Side-chain replacements in a minibinder against a winged helix-turn-helix protein

The target was a winged helix-turn-helix domain-containing protein from Nocardioides.

Target sequence: MLAVQDVRLDPETGQVWRGDDEIRLARKELQLLRALMARPGDIVTRGELMSEVWQTSFYTSSKTIDVHLGWLRRKLGDDPRNPTLITTHRGRGLRFETHAAGRGA

Starting minibinder sequence: SLPLLSPRQKRLALRYFKEIRHIFDKKGDYILSEQELLEAAYIVLEYAIDMEPEIMNVEITPAVIRERAERFQEYLRRMRQ

All structures and effects on binding are computed predictions, presumably reasonable but never measured.

(1) L2W/E46I/M79E/R80W ranked far lower than the starting design, which remained the current lead. In helix 2, binder Glu46 had formed a salt bridge with target Lys28, which isoleucine cannot do. In helix 3, binder Met79 had rested against target Asp66, where a glutamate might be repelled. The variant could not be placed reliably on the target, so both explanations were inferences.

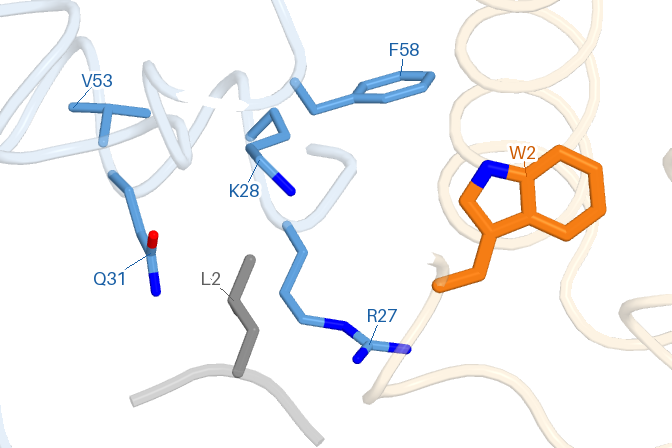
L2W overlaid on the earlier pose, with the old side chain in gray, the new one in orange and target Arg27, Lys28, Gln31, Val53 and Phe58 in blue. These views use one predicted model apiece and draw its polar contacts as dashes; a bond that most other predictions lack is treated as absent in the text.

(2) E39Y/E46D also ranked much lower. In helix 2, binder Glu39 had touched target Phe58 and Tyr59 and hydrogen-bonded to Thr60. Tyrosine added bulk there, while the shorter binder Asp46 may have fallen short of target Lys28. No dependable pose emerged to distinguish these possibilities.

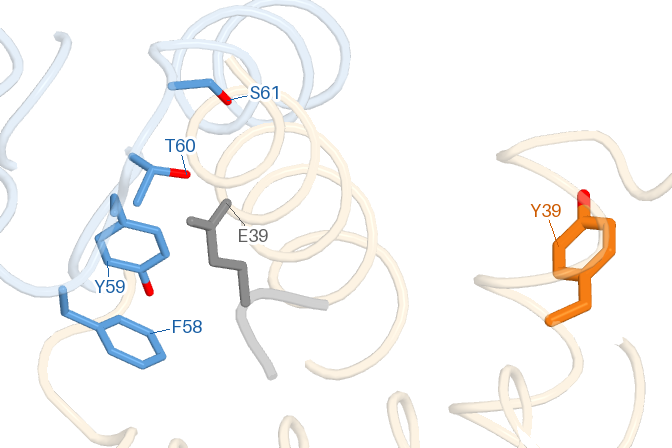
E39Y overlaid on the earlier pose, beside target Phe58, Tyr59, Thr60 and Ser61.

(3) Y47H/R71F fell far below the current lead. Binder Tyr47, in helix 2, had lain against target Ala26 and Trp71 and hydrogen-bonded to Lys75, whereas binder Arg71, in helix 3, had no persistent contact. The new complex was too uncertain to show whether the smaller ring, the lost charge or their combination was responsible.

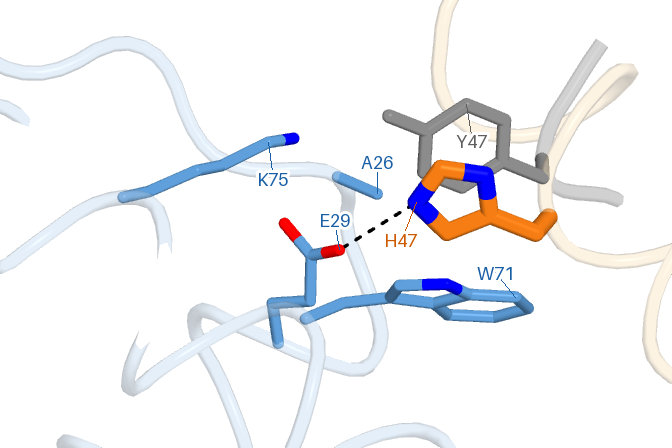
Y47H with target Ala26, Glu29, Trp71 and Lys75.

(4) With M51A/L76F, the design ranked much lower. Binder Met51, in helix 2, had contacted target Arg24 and Ala26, and its backbone had hydrogen-bonded to that arginine. Alanine probably offered this loop too little nonpolar surface, although the new pose was unresolved. Binder Leu76 had no regular target contact, but a larger residue there might have disturbed helix 3.

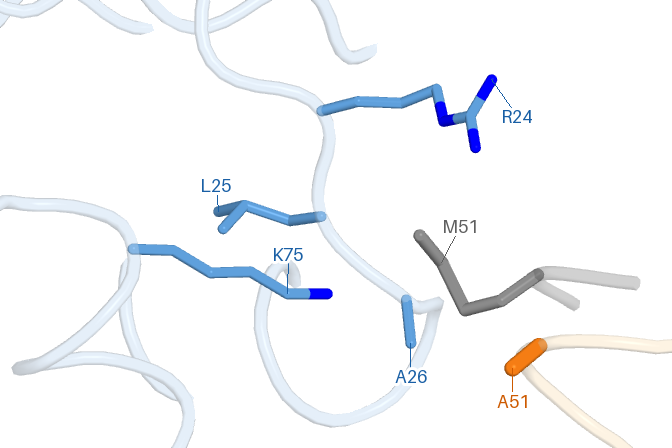
M51A near target Arg24, Leu25, Ala26 and Lys75.

(5) D50E/M51E ranked far lower as well. Binder Asp50, in helix 2, had made a salt bridge with target Arg27 and a hydrogen bond to its backbone. Glutamate kept the charge, but its extra length may have spoiled that geometry, while binder Glu51 put a charge where methionine had met target Ala26. The new contacts could not be assigned.

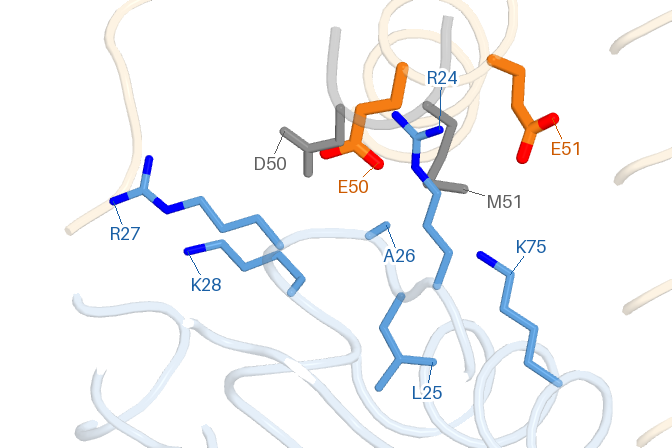
D50E/M51E alongside target Arg24 through Lys28 and Lys75.

(6) Y47H/M51E/R71F/M79Q dropped steeply in rank. It altered both helix 2 residues Tyr47 and Met51 of the binder, which had touched target Ala26, and put a polar glutamine where binder Met79 had met target Asp66. Reduced nonpolar contact was a plausible cause, but no trustworthy pose supported it and no single replacement could be blamed.

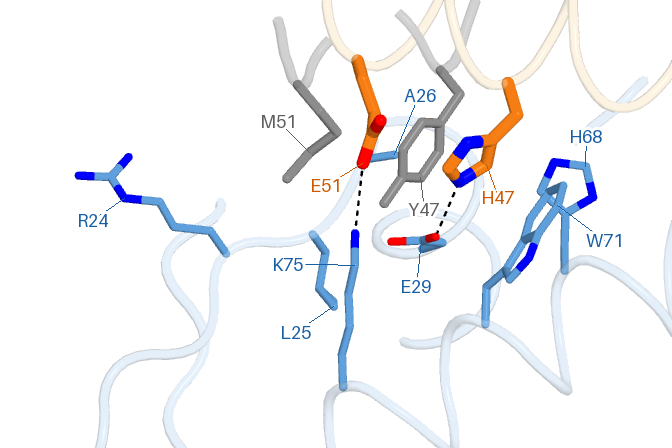
Y47H/M51E among target Arg24, Ala26, Glu29, His68, Trp71 and Lys75.

(7) A much lower rank followed E39D/Y47Q/P53K/Y75I. The binder's acid near target Thr60 was shortened, and it lost the rings of Tyr47, beside target Trp71, and Tyr75, beside target Asp66, Val67 and Gly70. Binder Pro53, in a loop, had only grazed target Arg24. With the new placement uncertain, the contacts did not identify a cause.

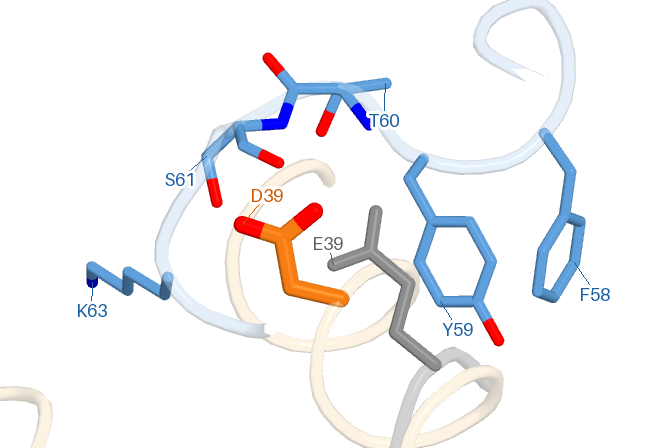
E39D superimposed on the earlier pose, with target Phe58 through Ser61 and Lys63.

(8) L2N/Q35S/M51E/M79L ranked far below the current lead. Binder Leu2 lay in a loop without a lasting contact, but Gln35, Met51 and Met79 had touched target Thr60, Ala26 and Asp66, respectively. No clear binding mode emerged. Every variant with binder Glu51 had ranked lower, suggesting that an acid suited this spot poorly despite nearby target Arg24, although it was never tested alone.

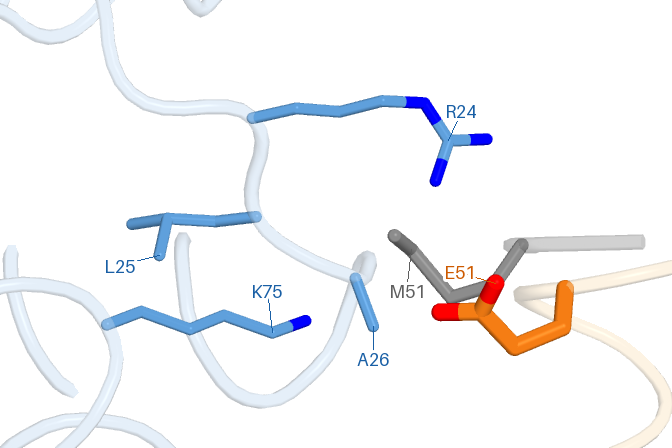
M51E next to target Arg24, Leu25, Ala26 and Lys75.

(9) Y30N/Q35S ranked lower, though less severely. Binder Gln35, in helix 2, had hydrogen-bonded to the backbone of target Phe58, which serine may have been too short to reach. Binder Tyr30 occupied a loop with no consistent target partner, and the uncertain pose left its role open.

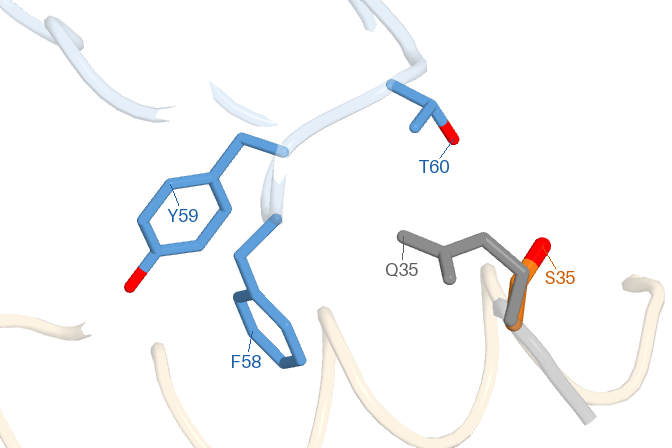
Q35S with target Phe58, Tyr59 and Thr60.

(10) Q35E/F72Y came out much lower. Glutamate removed the amide donor at binder position 35, near the backbone of target Phe58. Tyrosine added a hydroxyl to the helix 3 ring that had leaned on nonpolar target Val67. Either change could have been costly, but the complex was not predicted with confidence.

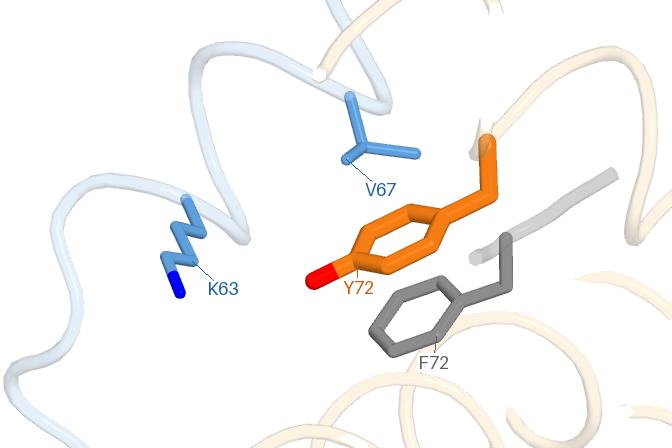
F72Y beside target Lys63 and Val67.

(11) P3E/D50V ranked far lower. Binder Pro3, in a loop, had only brushed target Arg27, whereas binder Asp50 had engaged both its charge and its backbone. A valine side chain can do neither, making this the likelier cause, although the variant's own contacts were unresolved.

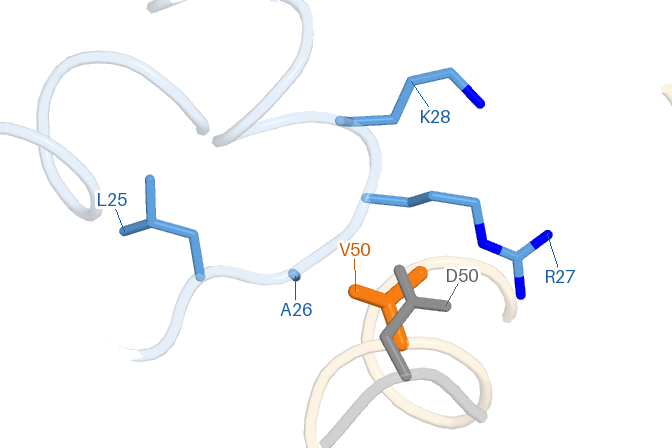
D50V overlaid on the earlier pose, near target Leu25, Ala26, Arg27 and Lys28.

(12) L2R/L38F also ranked much lower, leaving the starting design as the current lead. Binder Leu38, in helix 2, had sat against target Phe58, and a rigid ring may have crowded that contact. Binder Arg2 might also have been repelled by target Arg27 and Lys28. Neither idea could be checked without a reliable pose.

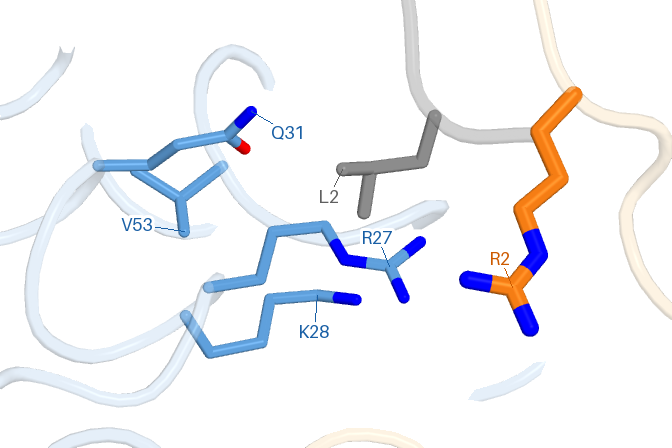
L2R superimposed on the earlier pose, with target Arg27, Lys28, Gln31 and Val53.

(13) P7K/Y47H ranked far higher and became the current lead. Binder His47 kept the contact with target Trp71 but gave up those with Ala26 and Lys75, while binder position 7, in helix 1, had no stable contact before or after. The pose shifted toward helix 1: binder Tyr16 met target Trp71, binder Glu19 hydrogen-bonded to the same tryptophan, and binder Ile20 reached target Val67. Binder Phe72 and Tyr75 left that valine. Fuller enclosure of the tryptophan may explain the gain, but Y47H had ranked lower in other combinations and could not be credited alone.

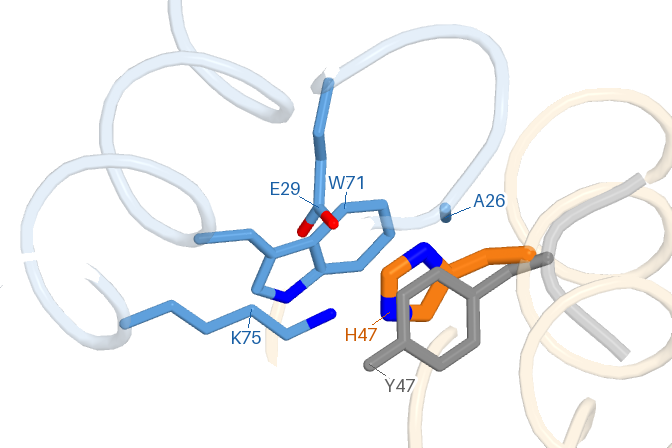
Y47H beside target Ala26, Glu29, Trp71 and Lys75.

(14) E39D/R71F ranked far lower than the new lead. Binder Glu39 had still contacted target Phe58 and Tyr59 and hydrogen-bonded to Thr60, while binder Arg71 had no regular partner on the target. A shorter acid may have loosened the hold on this loop with nothing to compensate, but the pose was too uncertain to tell.

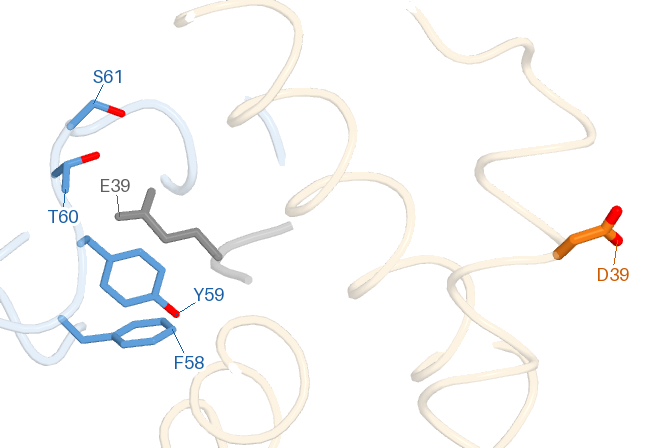
E39D overlaid on the earlier pose, near target Phe58, Tyr59, Thr60 and Ser61.

(15) E39D/I49V/R68L/R71F ranked higher and was carried forward as the current lead. Binder Asp39 touched target Ser61 in place of Phe58, Tyr59 and Thr60, and the other replaced positions made no persistent target contact. In helix 3, binder Pro62 and Ile65 gained contacts with target Phe58 and Tyr59, respectively, while binder Gln35 left target Thr60 and binder Ile43 left target Tyr59. Only I49V/R68L separated this variant from the previous one, so that pair accounted for the reversal, perhaps by adjusting how the binder's helices fitted together.

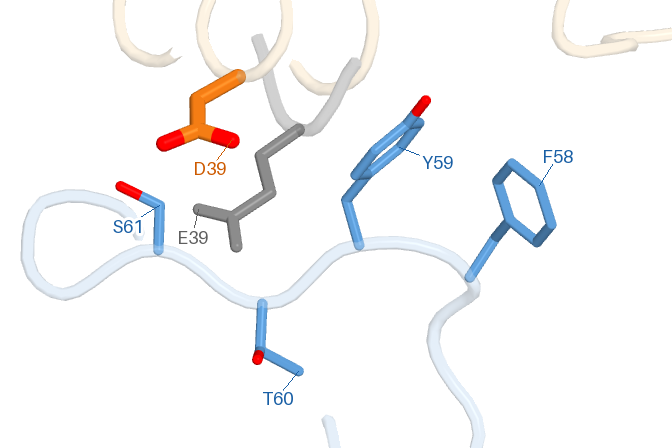
E39D with target Phe58, Tyr59, Thr60 and Ser61.

(16) D39L/E46K/H47R/M51F fell far below the current lead. Binder Lys46 lost the contact that glutamate had made with target Lys28, plausibly through repulsion. Binder Arg47 stayed on target Trp71 and gained a salt bridge with Glu29, but lay close to the target's positive Lys75. Binder Leu39 exchanged target Ser61 for Tyr59, and binder Phe51 spread across target Arg24, Leu25, Ala26 and Lys75. Any benefit was apparently outweighed, as binder Tyr16 and Pro62 left target Trp71 and Phe58, and the backbone of binder Asp50 lost its hydrogen bond to target Arg24.

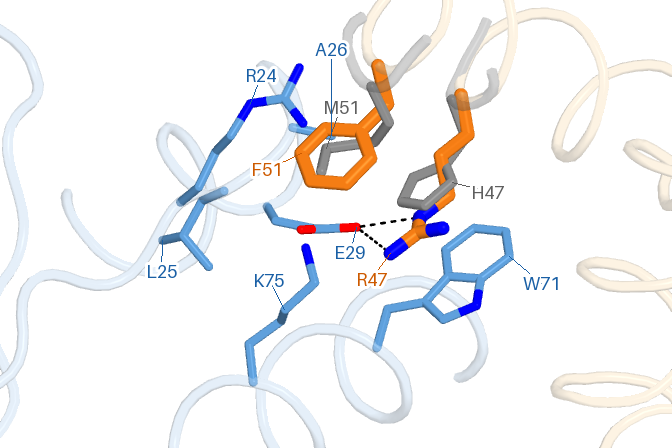
H47R/M51F among target Arg24, Leu25, Ala26, Glu29, Trp71 and Lys75.

(17) With Y42K/M51V, the rank was much lower. In helix 2, binder Tyr42 had touched target Phe58 and Tyr59; lysine kept only the latter and added a hydrogen bond to its backbone. Binder Val51 still met target Ala26, but the backbone at binder positions 50 and 51 no longer bonded to target Arg24. Binder Asp50 and Glu46 also lost touch with target Ala26 and Lys28, respectively. Valine, which favors helices less than methionine does, may have distorted this end of helix 2, although its effect was not isolated.

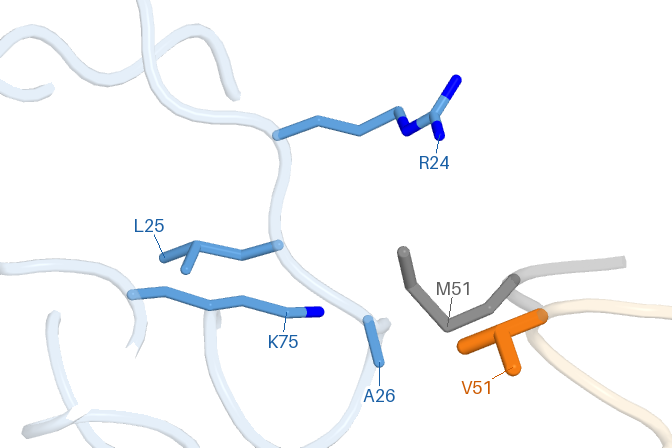
M51V near target Arg24, Leu25, Ala26 and Lys75.

(18) F24L/D50L ranked far lower, and the current lead was retained. Binder Phe24, in helix 1, had covered target Lys63 and Val67, for which leucine offered less surface. Binder Leu50 lacked the carboxylate that had held target Arg27. Both losses may have mattered, but no credible pose was obtained.

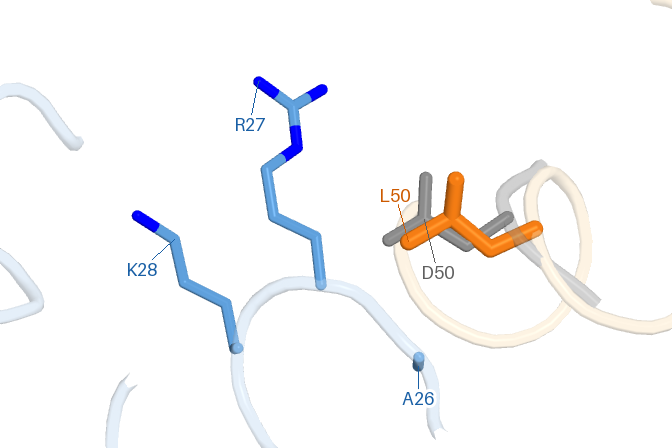
D50L beside target Ala26, Arg27 and Lys28.

The best design overall was variant 15, which carried P7K/E39D/Y47H/I49V/R68L/R71F relative to the start. It ranked far higher than the starting design, and its interface was predicted with confidence.

Final sequence: SLPLLSKRQKRLALRYFKEIRHIFDKKGDYILSEQELLDAAYIVLEHAVDMEPEIMNVEITPAVIRELAEFFQEYLRRMRQ

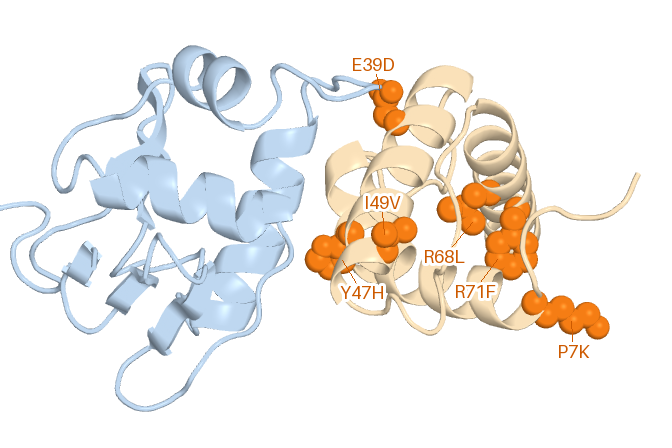
The whole final complex, with the target in pale blue, the binder in pale orange and side chains that differ from the start as orange spheres.

The predictions favored a binder that covered target Val67 and Trp71 with nonpolar and aromatic side chains, supplied by binder Tyr16, Ile20, Ile23, Phe24, Ile43 and His47. At the edge of this patch, binder Glu19 hydrogen-bonded to target Trp71 and paired with Arg74. Target Phe58 and Tyr59 formed another nonpolar site, met by binder Tyr42, Pro62 and Ile65. The target's basic stretch from Arg24 to Lys28 was best matched by binder Glu46, a short acid at Asp50 and a flexible nonpolar side chain at Met51, with the backbone of the last two bonding to target Arg24.

The predictions disfavored every variant that replaced binder Glu46, Asp50 or Met51, even with the charge conserved, as well as those placing a positive side chain at binder position 42 or 47. None of these replacements was tested alone. Binder His47 and Asp39 were favored only in particular combinations, so positions away from the target also appeared to shape which interface side chains suited it.